# Shaping a minibinder for an Actinomyces oris L,D-transpeptidase

The target is an L,D-transpeptidase from Actinomyces oris, possibly a single domain of it. Enzymes of this family typically cross-link the bacterial cell wall. The site is a patch of strands and adjoining loops, mixing aromatic, aliphatic and charged side chains.

Target sequence: MPHSTENRVVPNGPERFAYQAKAGEKWVDVNLTDSTPTAYEGQKVVYGPILINHGGVGHETVTGNYKIYLRYQAQDMGCTPEWPYCERGVPWVSYWLDSYALHGAPWVKEFGIGTDESSHGCINIPVPDAQAIWQWSEIGTTVVTHY

Starting minibinder, 75 residues: SAEDEATLRELFEVDDMEDFFELLGQFIGHKRPDLAGGPNNPYAYELSPEEKAELAAAKGDPDAQLAIVERILRQ

Predicted starting complex, target first:
């Protein structure tokens, strides 16, 4: 849980109060209402929007402005006694806060609003789309999550 | 691991020093949750003024920066 959640999510629209990208800045706009990340450079869309799944009831994806600080091409997630899940070789992982990440989700059968395949707070992305975002992004890429 | 080192070498290329320290704090806090607990991010390691100075002095020398981070991770 982010200690300081004062990074306010603003409504989608022509004006964005919480986050204004610098010219050419790489960032990912994760609209949790639509369940779509979109990758930008400045104001230019470079990938997406993509239908994904995010945190379900009781495990809602945290909102705010974050930066990618740790990346793996593949990683086992959970797989220890203290975690309720174990997923091996999770592809295209980018952590942006604590254990919350963007990643490929090869186990997901259906992406989008109204599916039963919500996550525990991560952004679960179709593998080819996760690869595209991962290969384009870098350490320090901003991830904005909002409704 | 090799992927952890790769992430750190990317991180060492971040030019803004405030971003650099914040991202590194999160990396360390992720690897050593017992060291996390910064006032601005409870999941991040708070680098001391001495650690910040040492890392800043090593900018441009990724092997030196890596050695500093490895020392912090072993504490």
């Amino acid at each position: 849980m982010p200690h300081s959640t004062e990074n306010r999510v603003v409504p989608n629209g022509p004006e964005r109060f919480a986050y204004q990208a610098k010219a050419g800045e790489k960032w990912v706009d994760v609209n949790l209402t639509d369940s779509t990340p979109t990758a930008y450079e400045g104001q230019k869309v470079v990938y997406g929007p993509i239908l994904i799944n995010h945190g379900g009831v009781g495990h809602e994806t945290v909102t705010g402005n974050y930066k990618i600080y740790l990346r793996y091409q593949a990683q086992d997630m959970g797989c220890t006694p203290e975690w309720p899940y174990c997923e091996r070789g999770v592809p295209w992982v980018s952590y942006w806060l604590d254990s919350y990440a963007l990643h490929g989700a090869p186990w997901v059968k259906e992406f989008g609003i109204g599916t039963d395949e919500s996550s525990h707070g991560c952004i679960n992305i179709p593998v080819p789309d996760a690869q595209a975002i991962w290969q384009w992004s870098e350490i320090g890429t901003t991830v904005v999550t909002h409704y | 691991s090799a992927e952890d080192e790769a992430t750190l070498r990317e991180l060492f290329e971040v030019d803004d020093m405030e971003d650099f320290f914040e991202l590194l704090g999160q990396f360390i806090g992720h690897k050593r949750p017992d060291l996390a607990g910064g006032p601005n991010n409870p999941y991040a390691y708070e680098l001391s003024p001495e650690e910040k100075a040492e890392l800043a002095a090593a900018k441009g020398d990724p092997d030196a920066q890596l050695a500093i981070v490895e020392r912090i991770l072993r504490q």

The binder's first helix lies along target residues Leu70 to Gln73 and Ile139. Its second helix meets Lys67, Tyr69, Leu70, Tyr72 and Tyr95, and a loop reaches Leu97 and Asp98.

Every structure and binding outcome here is computed, and none has been measured. Each round mutates the best design so far and is compared with it.

## Round 1: N40K

Suppose we swap in N40K. Would that be a predicted upgrade for binding?

Result: No, more of a wash. Neither asparagine nor lysine at this binder loop position makes steady contact with the target, so the added charge has no obvious partner. The starting design stays.

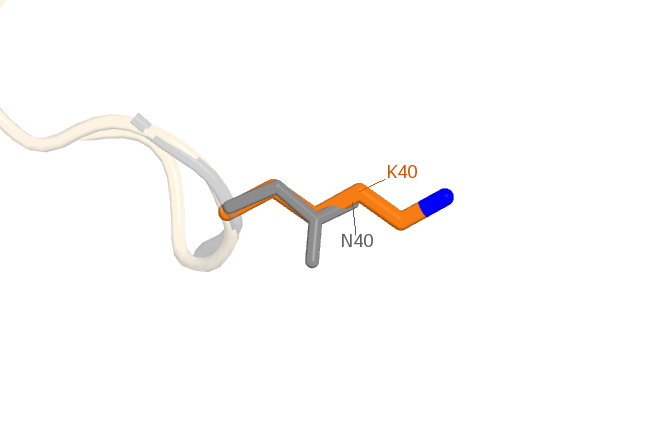
N40K, with the old side chain gray and the new one orange; target residues, blue in these close-ups, are too distant to appear. The close-ups each come from a single predicted structure, whose polar contacts are dashed; the text follows the consensus of the predictions, so the two can differ.

## Round 2: E3Q

Judge the E3Q variant: does predicted binding drop?

Result: No, it climbs. In the first helix, Glu3 rests against target Tyr72 and hydrogen-bonds to the backbone of Gln73. Gln3 keeps these contacts and also bonds to the backbone of target Ala74. Unlike a carboxylate, its amide can donate hydrogen bonds, which may suit this exposed backbone. E3Q carries forward.

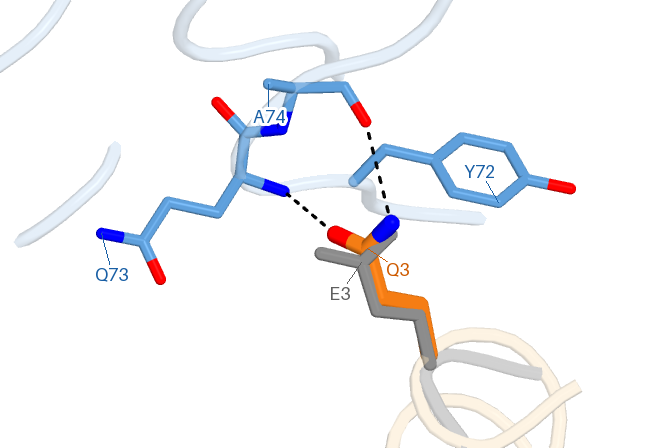
E3Q beside target Tyr72, Gln73 and Ala74.

## Round 3: T7S, G38L and Y43N

Is the variant with T7S, G38L and Y43N predicted to be the better binder?

Result: Yes, predicted better. In the first helix, Ser7 keeps threonine's hydrogen bond to the target's Arg71 backbone but gives up its packing against Leu70 and Ile139. In the loop, Tyr43 lay against target Leu97 and Asp98; Asn43 leaves Leu97 and gains a hydrogen bond to Asp98. Loop position 38 has no lasting contact either way. All three mutations carry forward, and none can claim the credit alone.

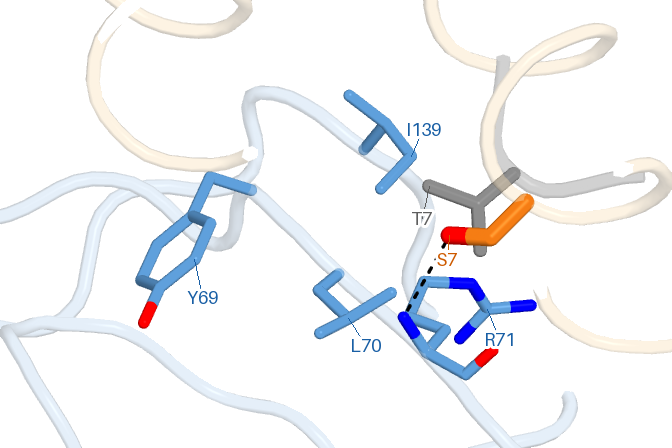
T7S among target Tyr69, Leu70, Arg71 and Ile139.

## Round 4: Q26F and H30L

Do Q26F and H30L leave predicted binding better or worse than in the best design so far?

Result: Much worse, and the binder cannot be placed reliably. Both positions sit in the second helix, where Gln26 leans on target Tyr69. His30 nestles against target Tyr69, Leu70 and Tyr95 while hydrogen-bonding to Tyr69 and the Asp98 backbone. Leucine's side chain cannot form those bonds, a plausible cost, though Phe26 may contribute too. We keep neither.

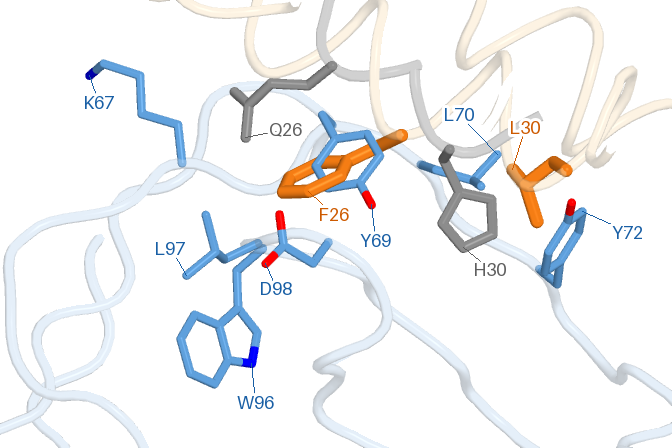
H30L and Q26F laid onto the earlier design's pose, near target Tyr69, Leu70 and Asp98.

## Round 5: E13R, D15E and E54A

Suppose we introduce E13R, D15E and E54A. Would predicted binding get an upgrade?

Result: No, it is about even. These positions lie in the first helix, the following loop and the third helix. None engages the target steadily before or after, which may be why even a charge reversal passes unnoticed. The set is left behind.

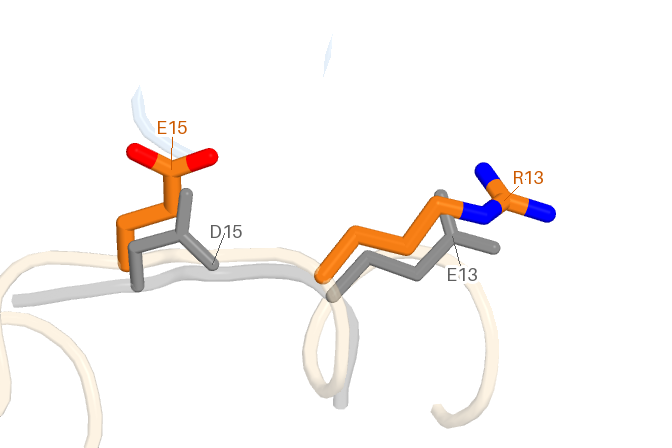
E13R and D15E, with no target residue close enough to draw.

## Round 6: E18D

Judge E18D: does modelled binding fall?

Result: No, it holds steady. This shortens an acidic side chain in the second helix, and neither version has a steady target partner. Glu18 stays.

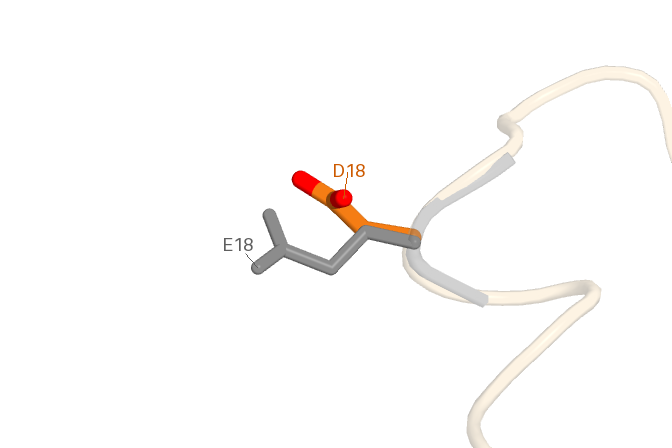
E18D, with no target residue within drawing range.

## Round 7: E10I

Is E10I predicted to make the better binder?

Result: No, predicted far worse. Glu10, in the first helix, forms a salt bridge with target Arg71, hydrogen-bonds to the Ile139 backbone and touches both residues. Ile10 retains only nonpolar contact with Ile139. Binder Gln3 and Ser7 also lose their bonds to the target backbone, suggesting that Glu10 helps seat the whole helix. The glutamate stays.

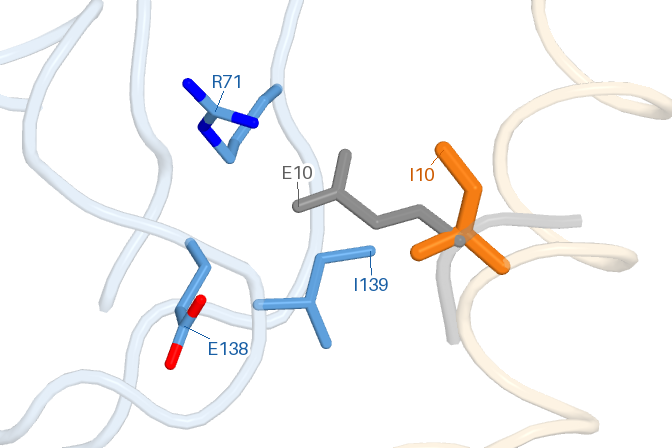
E10I near target Arg71, Glu138 and Ile139.

## Round 8: E10Q

Does E10Q leave predicted binding better or worse?

Result: Worse. Gln10 still bonds to the target's Ile139 backbone and lies against Glu138 and Ile139, while binder Ser7 gains contact with Leu70. But the salt bridge to Arg71 becomes an ordinary hydrogen bond. Since glutamine and glutamate are so similar in shape, the charge itself probably matters. We keep Glu10.

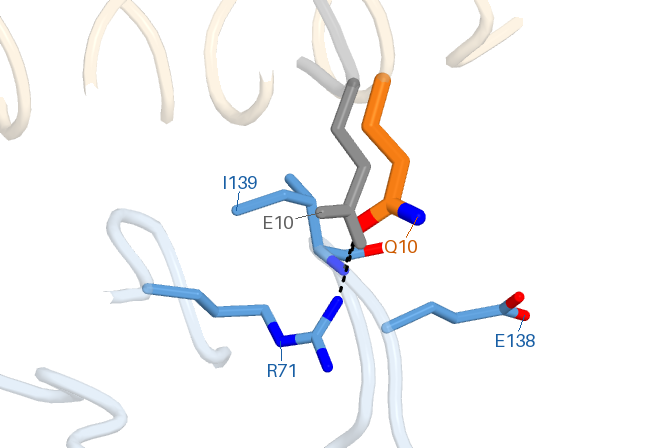
E10Q beside target Arg71, Glu138 and Ile139.

## Round 9: S7Y, L11M and Q26L

Suppose we try S7Y, L11M and Q26L together. Would that be a predicted upgrade?

Result: No, a steep downgrade, with no trustworthy binding arrangement. The mutations replace Ser7, which bonds to the target's Arg71 backbone, and Leu11 and Gln26, which sit against target Ile139 and Tyr69 respectively. Tyrosine may be too bulky for serine's spot, but the effects cannot be separated. All three are dropped.

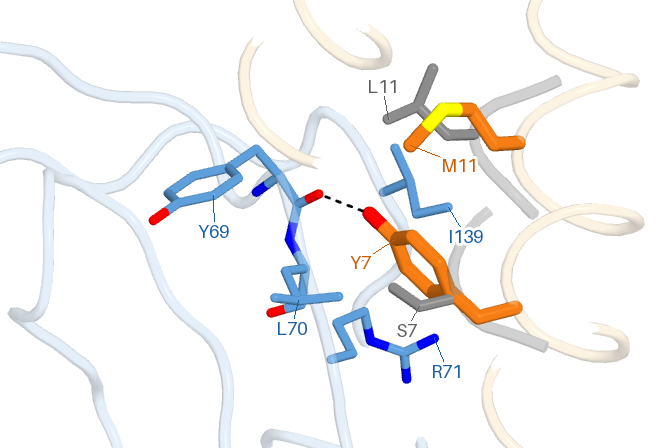
S7Y and L11M near target Tyr69, Leu70, Arg71 and Ile139.

## Round 10: V14L and H30T

Judge the V14L and H30T variant: does predicted binding drop?

Result: Yes, it drops sharply. In the loop after the first helix, Leu14 presses against target Ile139, which valine only grazed. Thr30 still hydrogen-bonds to target Tyr69 but loses histidine's packing and its bond to the Asp98 backbone, and the binder shifts. Threonine may be too short to fill in, though Leu14 could also drive the shift. Neither is kept.

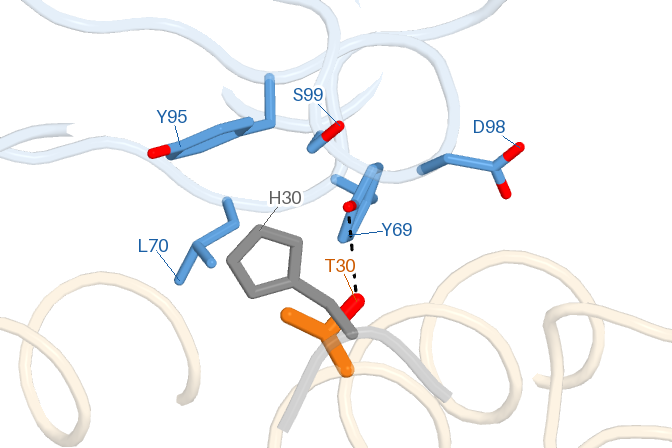
H30T among target Tyr69, Leu70, Tyr95 and Asp98.

## Round 11: E10N and V14K

Is the variant with E10N and V14K expected to bind better?

Result: No, predicted much worse. Asn10 holds on to target Ile139 but loses Arg71. Lys14 adds a salt bridge to target Glu138, plus packing and a backbone hydrogen bond at Ile139. Elsewhere, binder Ser7 gains contact with Leu70 and binder Leu23 leaves Lys67. The new salt bridge apparently cannot make up for the old one, and the pair is discarded.

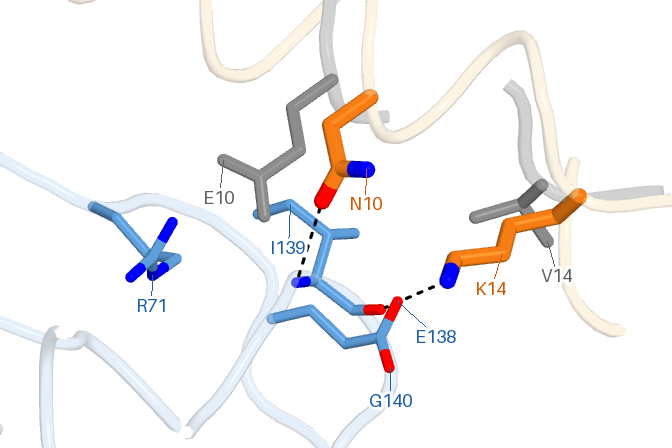
E10N and V14K beside target Arg71, Glu138 and Ile139.

## Round 12: S7T and Q26Y

Do S7T and Q26Y make modelled binding better or worse?

Result: Far worse. Thr7 keeps the bond to the target's Arg71 backbone and regains contact with Leu70 and Ile139. Tyr26 lies against target Tyr69, as glutamine did. Binder Asn43 loses its hydrogen bond to Asp98, but the contacts do not readily explain so large a fall. Ser7 and Gln26 remain.

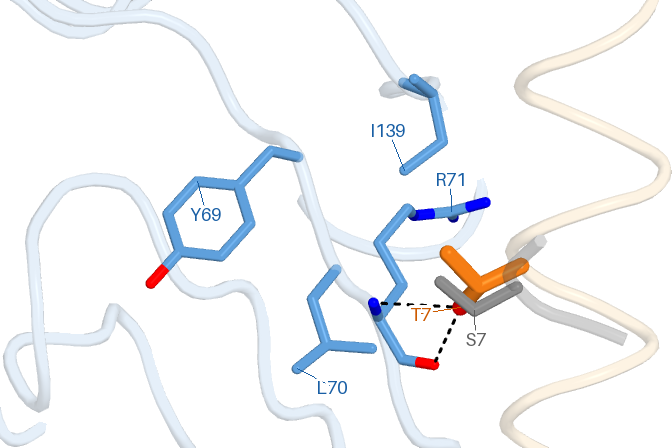
S7T near target Tyr69, Leu70, Arg71 and Ile139.

## Round 13: S7R and D19E

Suppose S7R and D19E go in. Would we expect an upgrade for binding?

Result: No, a large predicted downgrade. Arg7 preserves the backbone bond and touches target Leu70 and Arg71, but brings its positive charge close to Arg71's. Binder Glu10 also stops packing against Arg71. In the second helix, Glu19 touches target Lys67 just as aspartate did. Repulsion and crowding at position 7 are the likelier explanation. Neither mutation advances.

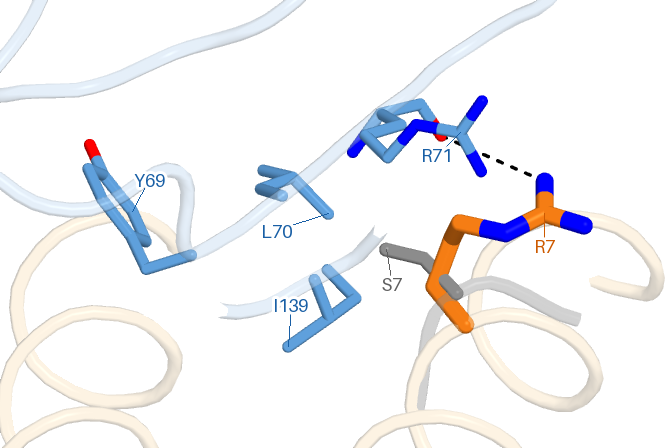
S7R beside target Leu70, Arg71 and Ile139.

## Round 14: D4S and L23I

Judge D4S with L23I: does computed binding drop?

Result: No, it holds about level. In the first helix, Ser4 keeps aspartate's hydrogen bond to target Tyr72 without its packing. In the second, Ile23 covers target Lys67 and Tyr69 as leucine did, and binder Ser7 picks up contact with Leu70. Preserving the main interactions seems sufficient here. The best design so far is unchanged.

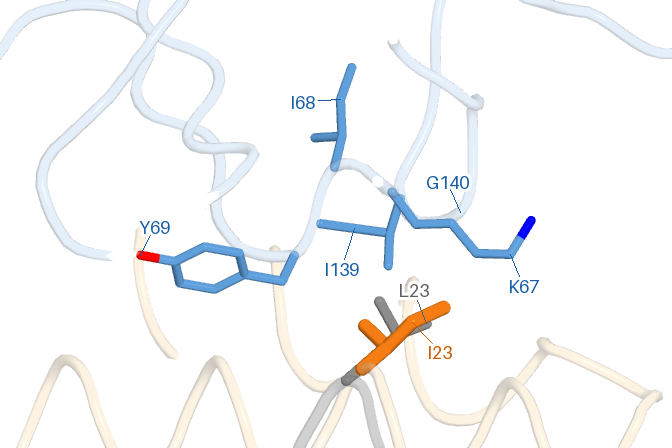
L23I near target Lys67, Ile68 and Tyr69.

## Round 15: S7A

Is S7A predicted to be the better binder?

Result: No, predicted worse. Without the hydroxyl, Ala7 loses the bond to the target's Arg71 backbone and only brushes Leu70 and Arg71. Hydrogen bonds from binder Gln3 to the Gln73 backbone and from binder Asn43 to Asp98 also disappear. Small size alone appears insufficient, so Ser7 stays.

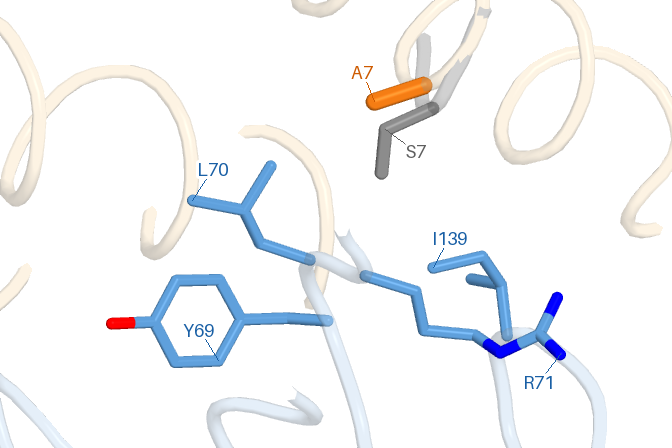
S7A among target Tyr69, Leu70, Arg71 and Ile139.

## Round 16: L23E and Q26E

Do L23E and Q26E leave predicted binding better or worse?

Result: Much worse, with the binder's placement uncertain. Leu23 and Gln26 both rest on target Tyr69, and Leu23 also meets Lys67. A nearby lysine might seem to invite glutamate, but burying carboxylates against an aromatic ring is probably costly. Which mutation matters more is unclear, and both are dropped.

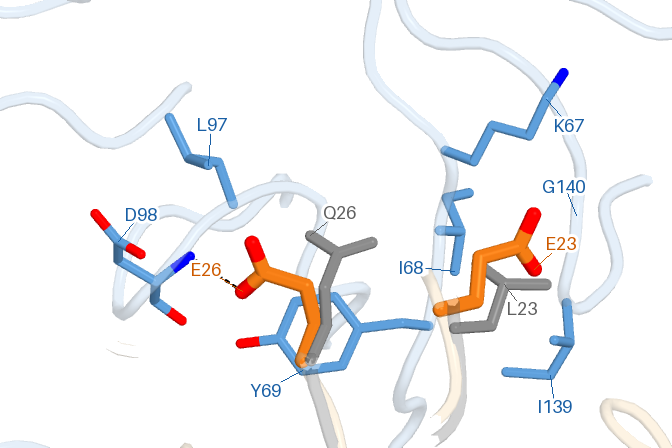
L23E and Q26E near target Lys67, Tyr69 and Asp98.

## Round 17: S7V

Suppose we swap in S7V. Would that be a predicted upgrade?

Result: No, a downgrade. Val7 makes nonpolar contact with target Leu70, but its side chain cannot bond to the Arg71 backbone. Binder Gln3 also loses its bonds to the Gln73 and Ala74 backbone. As with alanine, the missing hydroxyl seems to loosen the helix. Ser7 stays.

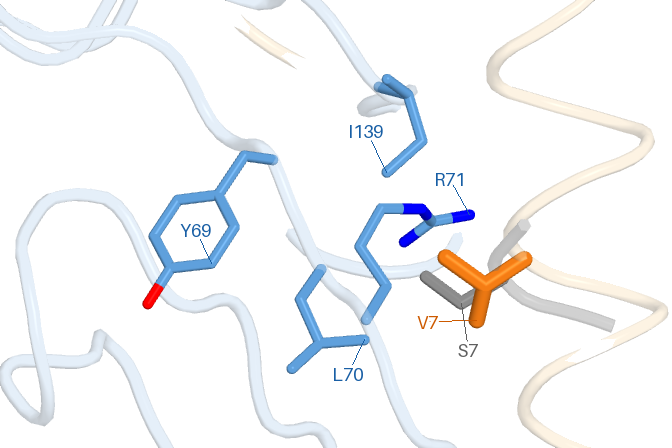
S7V beside target Leu70, Arg71 and Ile139.

## Round 18: S7L and L11E

Judge the S7L and L11E variant: does predicted binding fall?

Result: Yes, steeply, and no dependable pose emerges. Leu7 removes the hydroxyl that bonded to the target's Arg71 backbone, while Glu11 puts a charge where leucine met hydrophobic target Ile139. Either could be responsible, and neither is kept.

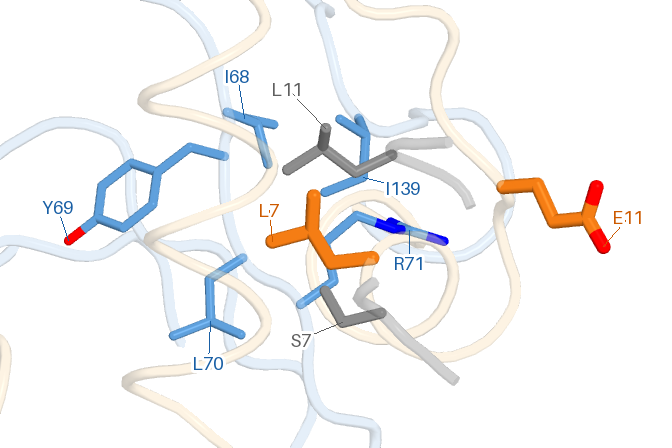
S7L and L11E laid onto the earlier design's pose, near target Leu70, Arg71 and Ile139.

## Round 19: S1N and P39K

Is the variant with S1N and P39K predicted to bind better?

Result: Yes, predicted better. Neither the N-terminal residue nor loop position 39 contacts the target steadily, before or after. However, binder Asn41 now settles against target Leu97, and Asn43 trades its earlier hydrogen bond to Asp98 for one involving backbone. Removing proline may let the loop adjust, though S1N's part is not isolated. Both carry forward.

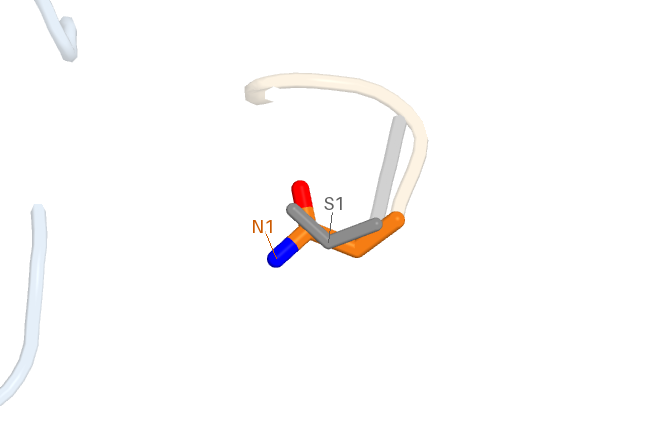
S1N, with no target residue near enough to show.

## What this target wants

The best design overall carries S1N, E3Q, T7S, G38L, P39K and Y43N. It is predicted to bind far better than the start, with a confidently modelled interface.

Final sequence: NAQDEASLRELFEVDDMEDFFELLGQFIGHKRPDLAGLKNNPNAYELSPEEKAELAAAKGDPDAQLAIVERILRQ

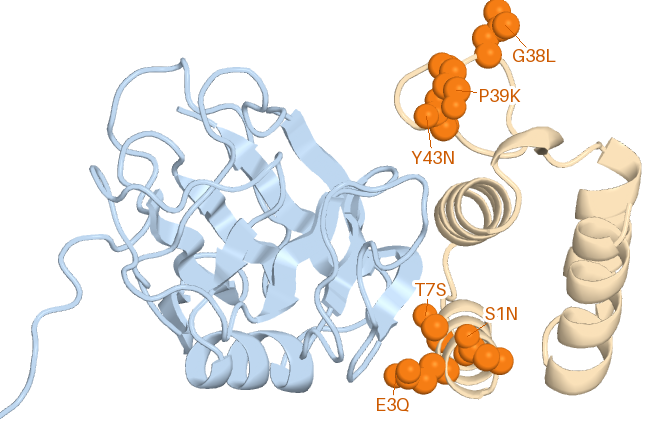
The final complex, with the target pale blue, the binder pale orange and side chains that differ from the start as orange spheres.

Along the binder's first helix, the predictions favor well-placed polar groups: an amide at position 3 for the target's Gln73 and Ala74 backbone, a small hydroxyl at 7 for the Arg71 backbone, and glutamate at 10 for Arg71's charge. Position 4 hydrogen-bonds to target Tyr72, apparently with either aspartate or serine, while Leu11 supplies hydrophobic contact with Ile139.

On the second helix, they favor leucine or isoleucine at 23 and Gln26 against target Tyr69, Phe27 against Leu70, and His30 for combined packing and hydrogen bonding. This evidence is less direct, since Phe27 is never varied and the others change only in combinations. In the loop, Asn41 and Asn43 meet target Leu97 and Asp98.

The predictions argue against neutralizing Glu10 or removing the hydroxyl at 7. With less certainty, they also discourage bulk or positive charge at 7, acids at 11, 23 or 26, and replacing Gln26 or His30. Extra nonpolar contact is a poor trade here when it costs a hydrogen bond or salt bridge to target Arg71.